# An antibody Fv against the FdxN element excision controlling factor protein

Our starting design was an antibody Fv, modelled across a helical stretch of its target and the loop that follows it. That target was the bacterial FdxN element excision controlling factor protein, possibly just one domain of it. All the structures and binding outcomes here were computed, not measured.

Target sequence: MDKLNHYRKIIHQILVPYSQIIYNNADIQNRLAFDPQNDQYLVISEGWQQNQRYHDCLIHLEIINEKIWVQCDNTEDGITKELLSAGIAKEDIVLGFHEPKIRQYTGFAVA

Starting design: VH: QVQLVQSGAEVKKPGASVKVSCKASGYTFTFYYIHWVRQAPGQGLEWMGYIYLKKAGTKYNEKFKGKATMTSDTSASTAYMELSSLRSDDTAVYYCARSGMKRLALDYWGQGTTVTVSS VL: DIVMTQSPSTLSASVGDRVTITCKASQSIEFFLAWYQQKPGKAPKLLISDADTLQSGVPSRFSGSGSGTEFTLTISSLQPDDFATYFCQQTLSRLRTFGQGTKLEIK

Folding the sequences together gives this model.
Amino acid sequence: MDKLNHYRKIIHQILVPYSQIIYNNADIQNRLAFDPQNDQYLVISEGWQQNQRYHDCLIHLEIINEKIWVQCDNTEDGITKELLSAGIAKEDIVLGFHEPKIRQYTGFAVA
Amino acid sequence: QVQLVQSGAEVKKPGASVKVSCKASGYTFTFYYIHWVRQAPGQGLEWMGYIYLKKAGTKYNEKFKGKATMTSDTSASTAYMELSSLRSDDTAVYYCARSGMKRLALDYWGQGTTVTVSS
Amino acid sequence: DIVMTQSPSTLSASVGDRVTITCKASQSIEFFLAWYQQKPGKAPKLLISDADTLQSGVPSRFSGSGSGTEFTLTISSLQPDDFATYFCQQTLSRLRTFGQGTKLEIK
């Protein structure tokens, strides 16, 4: 299995469990929206909370130029730790939610 | 060192209820799910549901809604499953089993609790 | 519900044989499949998670493969201790489902 196919498997292993979380105080669930052909991987939180529509991106990962871009991370503990723990090289992770100037100070790849 | 110890065998009459306990040790109880699995005599495994202990959320197999109630006591590191309105076809071994938040398979199982419903 | 179908229902084999058990899902479960071994009177034991990941303490003669809808559990050289019933389980859906089981009988 080449490096990118290995990274794709890791992304699925990390993201699918978020769809299994059950929230006891709200009618909210996490839905997976994966497009592997274009390396787009989203977890969408949706539902209703106190008569208001809740619809938000919990996690957005994509693969660009052989690196994993974290475009959105609204998880409590941060998705980047899970990527590292699963064996993704730090130089292959880009914090895409930071503007380019800031990325050089994060210790992850700038692009 | 991870261990799930279930309460002992129960013999009940039709119409009664039973509450099976599952005491966990050797890990942080609230970081995991507890699942309940039924196995009728000579039959396969049947998933009943799980409880996510950090958030106290439950998911039931539709077949067992209204029959089974899953609860927990986090101070005692113990999960419970109550079966109500018992019938003879509720006779089975009932297992608790653990899954993690990242590892979705059932990595540790209790020894099982035999519930016998006879008139 | 995602239906898991195992084949064969019963398998007879001799010590030393290579044995293969198949599990088929009614829709793609990617690689989210687990295999369990259950001996008579005992709780099931996890052998393999995520289709191919061998659990710690499980002998290396056990292996798993497959993705999508078809999966196999292989025992490369059957030992007397391997007499048991084997179950697959999909873990993709919150509503977990097991296969019906495969009873492995030693000749």

Binder residues carry HC for the heavy chain or LC for the light chain, and residues with neither label belong to the target. Numbering runs sequentially along each chain and follows no antibody scheme.

The light chain covered the helical face formed by the target's Lys9, His12, Gln13 and Val16. The heavy chain's CDR-H2 lay against the loop at Ile21 and Ile22. Between them sat Gln20, hydrogen-bonded by both chains. At each step, a script edited the best design so far, which I'll call the template, and the variant was compared with it.

## Around Gln20 and along the target loop

We began with HC p.Tyr33Ser/LC p.Asp52Asn/LC p.Arg94Ser, and together these substitutions reduced predicted affinity. In the template, HC Tyr33 hydrogen-bonded to the backbone of Gln20, and LC Asp52 formed a salt bridge with Lys9. LC Arg94 lay along Ser19 and Gln20 and hydrogen-bonded to Gln29. The variant could not be placed reliably on the target. Serine's short reach and asparagine's lack of charge were both plausible costs, but the edits came together, so none could be singled out. The template stayed.

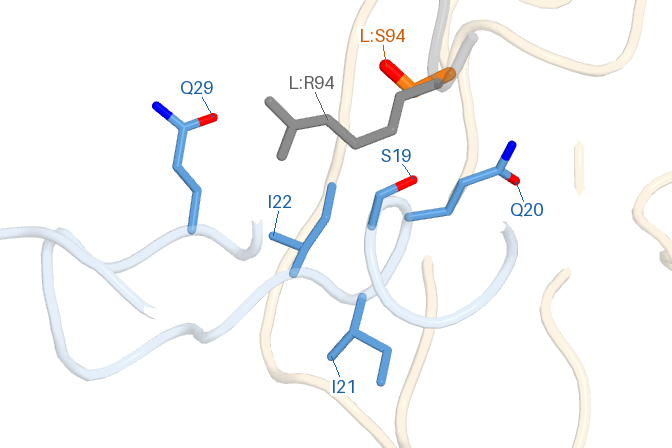
LC p.Arg94Ser overlaid on the template's pose near Ser19, Gln20 and Gln29, with the old side chain gray, the new one orange and target residues blue. The close-ups each come from a single predicted structure, whose polar contacts are dashed; only those that persist from model to model count as bonds in the text.

For the HC p.Lys55Leu variant, the computed strength of binding shrank. This CDR-H2 lysine had only grazed Ile22 and Asn24, and the leucine variant had no dependable pose. The edit traded a flexible, charged side chain for a branched hydrocarbon, but such faint contacts did not explain the loss. The lysine was kept.

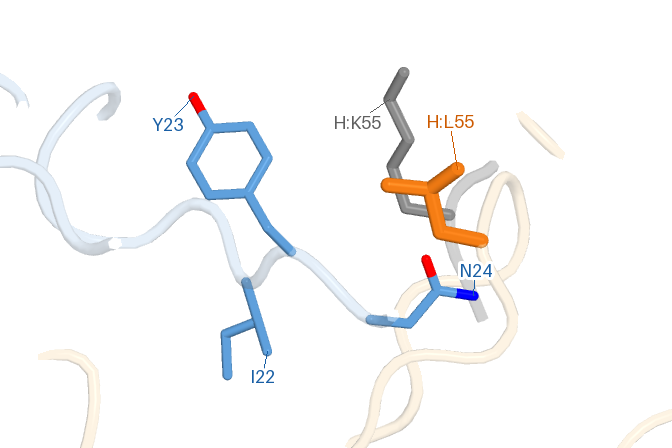
HC p.Lys55Leu overlaid on the template's pose beside the target's Ile22, Tyr23 and Asn24.

When HC p.Lys59Val/HC p.Lys102Ala/LC p.Phe31His was introduced, binding was predicted to weaken. HC Lys59 had rested against Ile22, HC Lys102 against Glu82, and LC Phe31 against Lys9, His12 and Gln13. The variant's placement was uncertain. Lysine can pack through its long carbon stem, so shortening it may have cost contact, as may making the light-chain ring more polar. This step could not separate those effects, and none of the edits went forward.

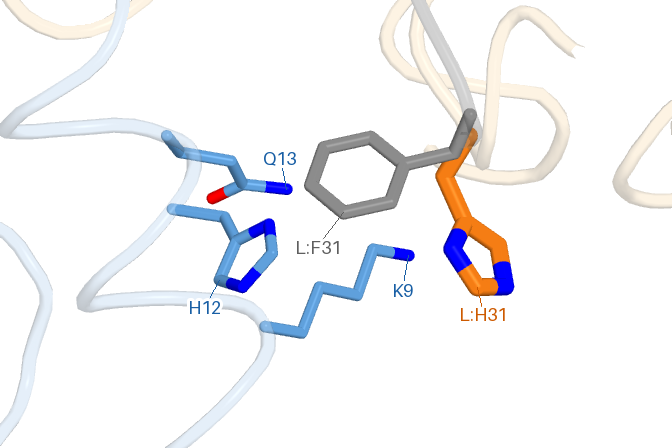
LC p.Phe31His with the target's Lys9, His12 and Gln13.

The HC p.Lys55Tyr variant was predicted to bind more avidly than the template. Where lysine had brushed the loop, tyrosine settled against Ile21 and Tyr23. Elsewhere, HC Met101 gained contact with Tyr18, while HC Lys102 stopped packing against Glu82. My reading is that a broad, flat ring suited these hydrophobic and aromatic neighbours. Hydrophobicity alone seemed insufficient, given how leucine had fared. This variant became the template.

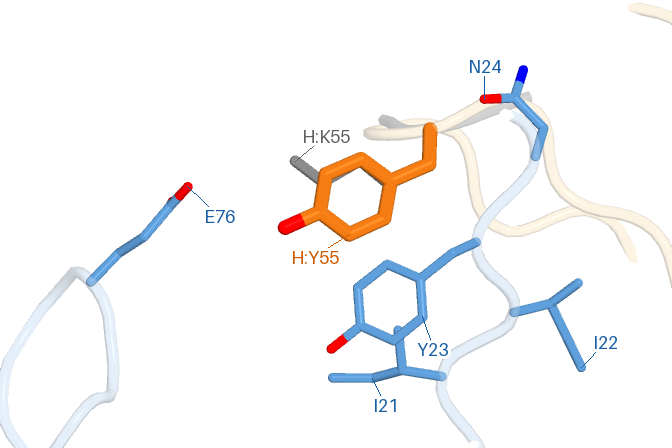
HC p.Lys55Tyr with the target's Ile21, Ile22, Tyr23 and Asn24.

## The helical face

The LC p.Phe31Asn substitution, in CDR-L1, sharply reduced predicted affinity. Phenylalanine had covered Lys9, His12 and Gln13, which lie together on one side of the helix. With asparagine, no trustworthy pose emerged. A small polar amide probably could not replace a ring spanning adjacent helical turns, and the edit was dropped.

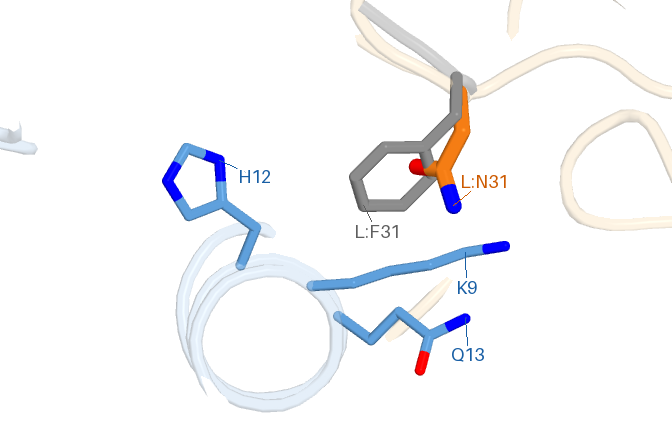
LC p.Phe31Asn overlaid on the template's pose at the target's Lys9, His12 and Gln13.

For LC p.Phe31His, now tried alone, the modelled strength of binding fell steeply. The complex was too uncertain to show whether histidine kept any of the packing against Lys9, His12 and Gln13. Histidine is aromatic, but smaller and more polar than phenylalanine, which suggested that the ring's size or hydrophobic surface mattered here. The template was unchanged.

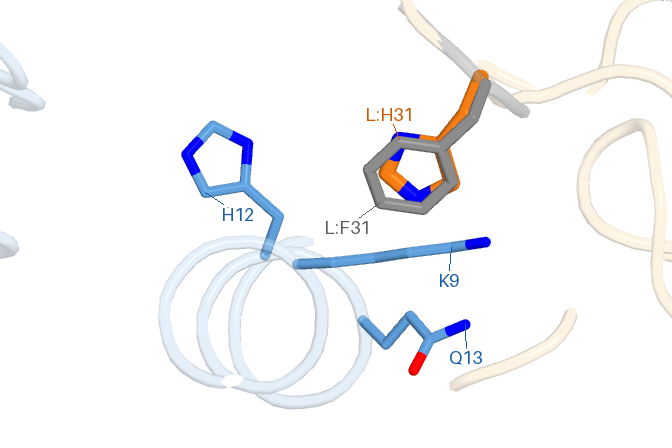
LC p.Phe31His superimposed on the template's pose near the target's Lys9, His12 and Gln13.

With HC p.Tyr55Phe/HC p.Lys102Gln/LC p.Asp52Asn introduced, binding was expected to weaken greatly. HC Tyr55 had packed against Ile21 and Tyr23, HC Lys102 had only skimmed the target, and LC Asp52 had paired with Lys9. These edits looked conservative, yet they removed a hydroxyl and two charges, and the variant had no reliable pose. Losing the salt bridge was one possible cause, but LC p.Asp52Asn was never tried alone. All three edits were set aside.

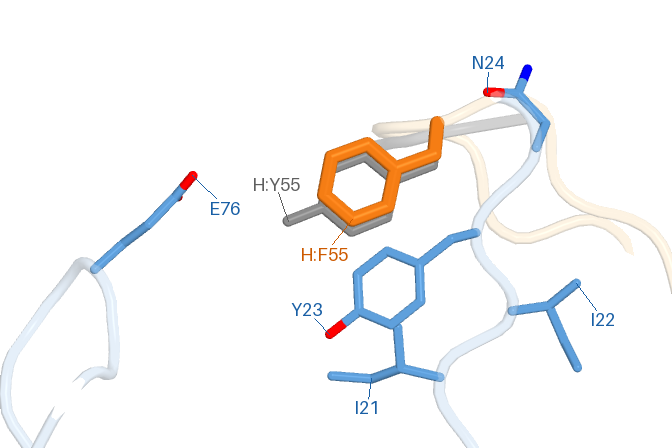
HC p.Tyr55Phe overlaid on the template's pose near the target's Ile21, Tyr23, Asn24 and Glu76.

The LC p.Phe31Ser variant was predicted to bind far less avidly than the template. It gave up the ring that had covered Lys9, His12 and Gln13, and its position on the target was unresolved. Asparagine, histidine and serine now pointed to the same inference: this patch favored a large nonpolar side chain, even though its own residues were polar. Phenylalanine stayed.

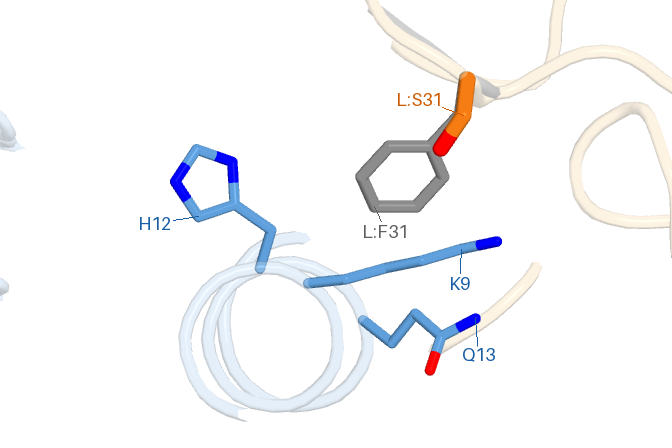
LC p.Phe31Ser overlaid on the template's pose beside the target's Lys9, His12 and Gln13.

## The centre, from Pro17 to Ile21, and its surroundings

The HC p.Leu104Tyr variant was expected to bind much less tightly than the template. This CDR-H3 leucine had nestled against Pro17 and Gln20, and the tyrosine variant could not be positioned with confidence. A longer, rigid side chain with a polar tip may have crowded a space that leucine already filled. The edit was not kept.

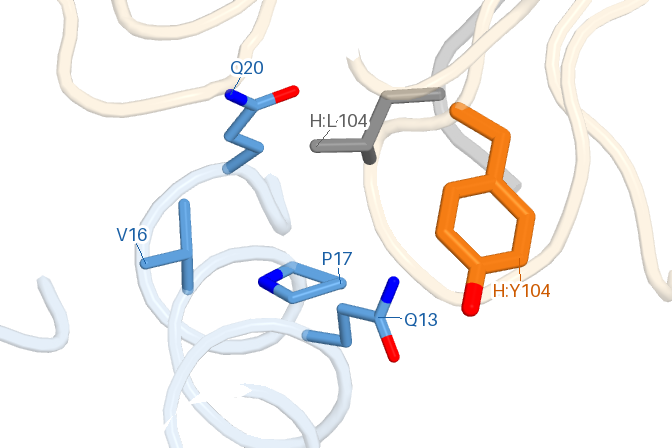
HC p.Leu104Tyr overlaid on the template's pose among the target's Gln13, Val16, Pro17 and Gln20.

For HC p.Tyr33Phe, in CDR-H1, the predicted change in binding was a large increase. In the template, tyrosine had hydrogen-bonded to the backbone of Gln20 and Ile21. Phenylalanine gave that up and packed against Gln20, and HC Tyr50 gained packing there too. Why might losing a hydroxyl help? A polar group must shed water to enter an interface, and its new hydrogen bonds do not always repay that cost. Removing it may also have let the rings sit more snugly. This variant became the template.

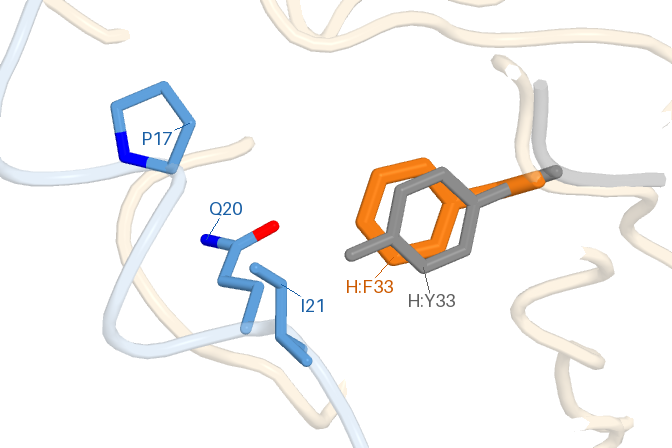
HC p.Tyr33Phe with the target's Pro17, Gln20 and Ile21.

The LC p.Leu95Thr substitution was about neutral for predicted affinity. Although its CDR-L3 neighbours engaged Gln20, neither leucine nor threonine made lasting contact with the target. That probably explained why a smaller, more polar residue made little difference. The template stayed as it was.

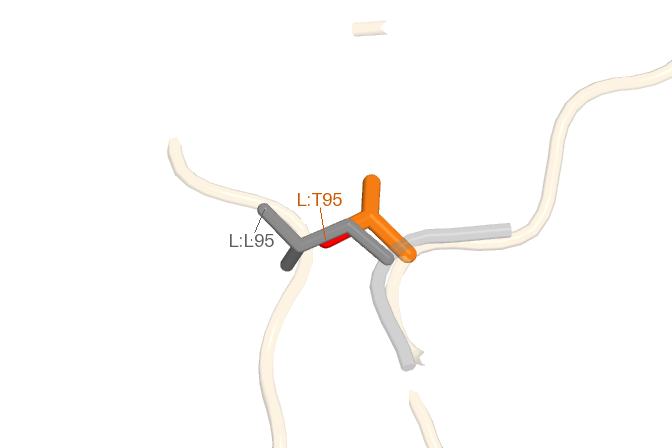
LC p.Leu95Thr, with no target residue close enough to be drawn.

For the HC p.Phe31Lys/HC p.Leu53Ile/LC p.Leu95Thr variant, the computed strength of binding grew. None of the old side chains had touched the target consistently. The new HC Lys31, in CDR-H1, formed a salt bridge with Asp77 in an acidic target loop, while HC Ile53 and LC Thr95 made no persistent contact. It was tempting to credit the charge pair, especially as the light-chain edit had been neutral alone, but neither heavy-chain edit was isolated. All three went into the new template.

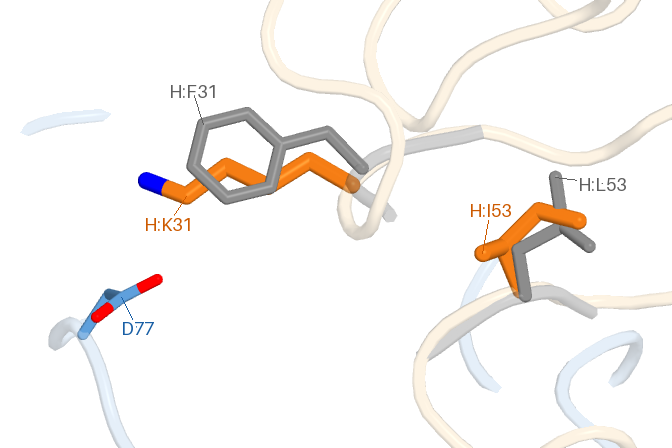
HC p.Phe31Lys/HC p.Leu53Ile with the target's Asp77.

When HC p.Phe33Leu was introduced, modelled binding weakened markedly. In this template, phenylalanine had rested on both Gln20 and Ile21, whereas leucine held no stable contact. HC Tyr50 also lost its packing against Gln20, and HC Lys31 lost its bridge to Asp77. Taken with the tyrosine result, this suggested that the position needed the reach and flat face of a ring, preferably without a hydroxyl. Phenylalanine was retained.

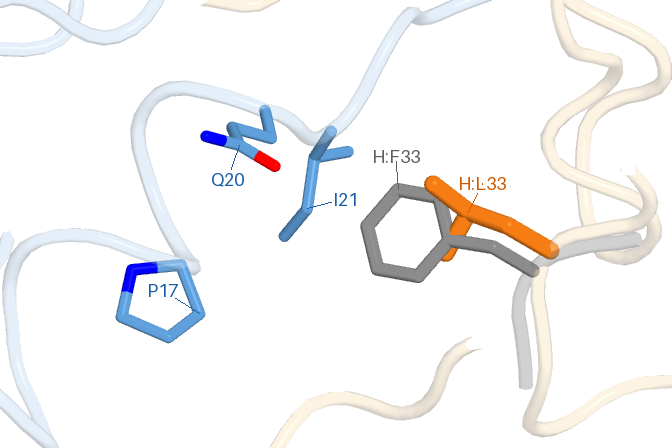
HC p.Phe33Leu with the target's Pro17, Gln20 and Ile21.

## CDR-H2 and the loop from Ile21 to Asn24

The HC p.Gly57Met variant was predicted to bind far less avidly than the template. The glycine had made a backbone-to-backbone hydrogen bond with Ile22, and with methionine no credible pose was found. Glycine lets chains approach closely and adopts backbone angles that other residues resist, so a long side chain could have interfered in either way. The edit was dropped.

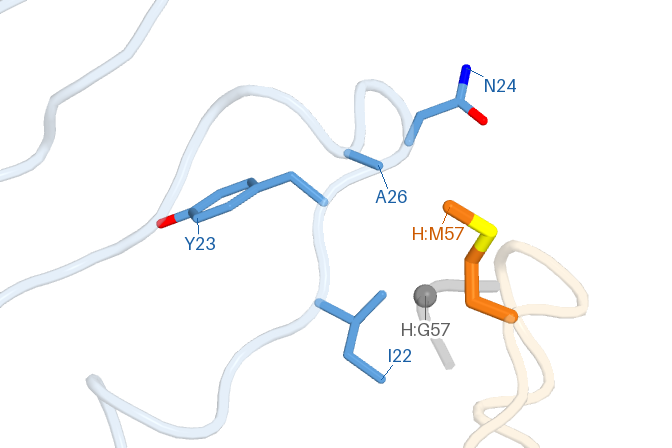
HC p.Gly57Met overlaid on the template's pose near the target's Ile22, Tyr23, Asn24 and Ala26.

For HC p.Ala56Gly, the predicted change in binding was essentially none. Alanine had packed against Asn24, which glycine only brushed, so the methyl group seemed to contribute little. Notice that the salt bridge from HC Lys31 to Asp77 disappeared too, without an evident penalty. That was another reason for caution about crediting it with the earlier gain. The template kept its alanine.

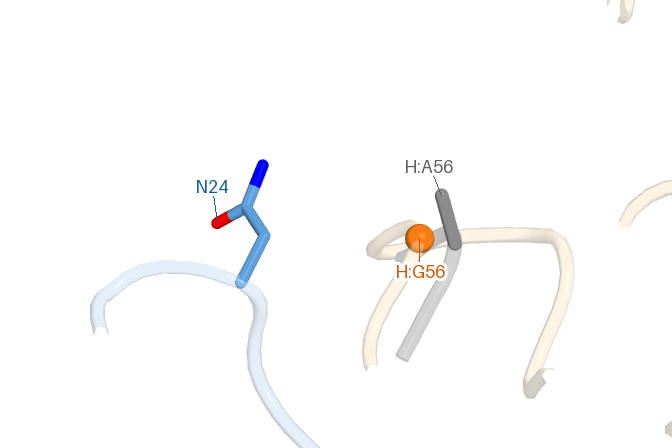
HC p.Ala56Gly with the target's Asn24.

The HC p.Tyr55Arg substitution reduced predicted affinity. Tyrosine had lain against Ile21 and Tyr23, with its backbone hydrogen-bonded to that of Asn24. Arginine kept the Tyr23 contact and added a salt bridge with Glu76, but it lost the Ile21 packing and the backbone bond, and HC Lys31 parted from Asp77. The new charge pair apparently did not make up for the ring's fit along the loop, so tyrosine stayed.

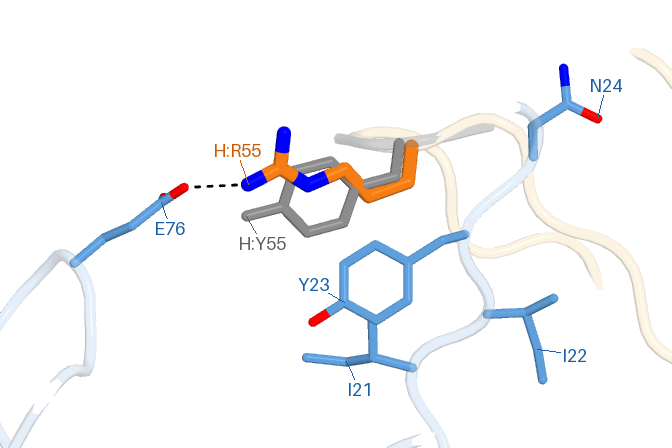
HC p.Tyr55Arg with the target's Ile21, Tyr23, Asn24 and Glu76.

## The whole interface

The best design overall carried HC p.Phe31Lys/HC p.Tyr33Phe/HC p.Leu53Ile/HC p.Lys55Tyr/LC p.Leu95Thr. It was predicted to bind far better than the starting design, and its interface was modelled with confidence.

Final design: VH: QVQLVQSGAEVKKPGASVKVSCKASGYTFTKYFIHWVRQAPGQGLEWMGYIYIKYAGTKYNEKFKGKATMTSDTSASTAYMELSSLRSDDTAVYYCARSGMKRLALDYWGQGTTVTVSS VL: DIVMTQSPSTLSASVGDRVTITCKASQSIEFFLAWYQQKPGKAPKLLISDADTLQSGVPSRFSGSGSGTEFTLTISSLQPDDFATYFCQQTLSRTRTFGQGTKLEIK

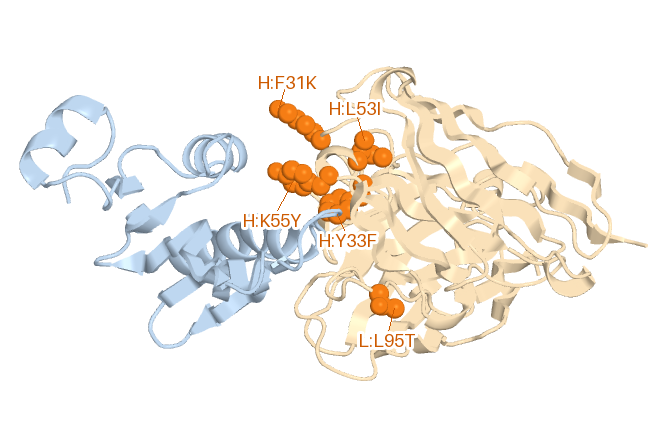
The whole final complex, with the target pale blue, the binder pale orange and the side chains that differ from the start as orange spheres.

So what did this target want from a binder? Above all, the predictions favored well-fitted rings: phenylalanine at LC 31 across Lys9, His12 and Gln13, phenylalanine at HC 33 against Gln20 and Ile21, and tyrosine at HC 55 against Ile21 and Tyr23. They also favored leucine at HC 104 beside Pro17, and glycine at HC 57, where the two backbones met.

Polar contacts accompanied that packing. HC Tyr50, LC Arg96 and the backbones of LC Thr91 and LC Leu92 hydrogen-bonded to Gln20. Complementary charges paired LC Asp52 with Lys9, HC Lys54 with Glu76, and HC Lys31 with Asp77, although no single edit established their individual worth. LC 95 and HC 56 each tolerated the smaller residue tried there.

The predictions argued against smaller, polar residues at LC 31, against added bulk at HC 57 or HC 104, and against leucine as a stand-in for a ring at HC 33 or HC 55. At those two ring positions, they preferred close aromatic packing even when the alternative offered a hydrogen bond or a salt bridge.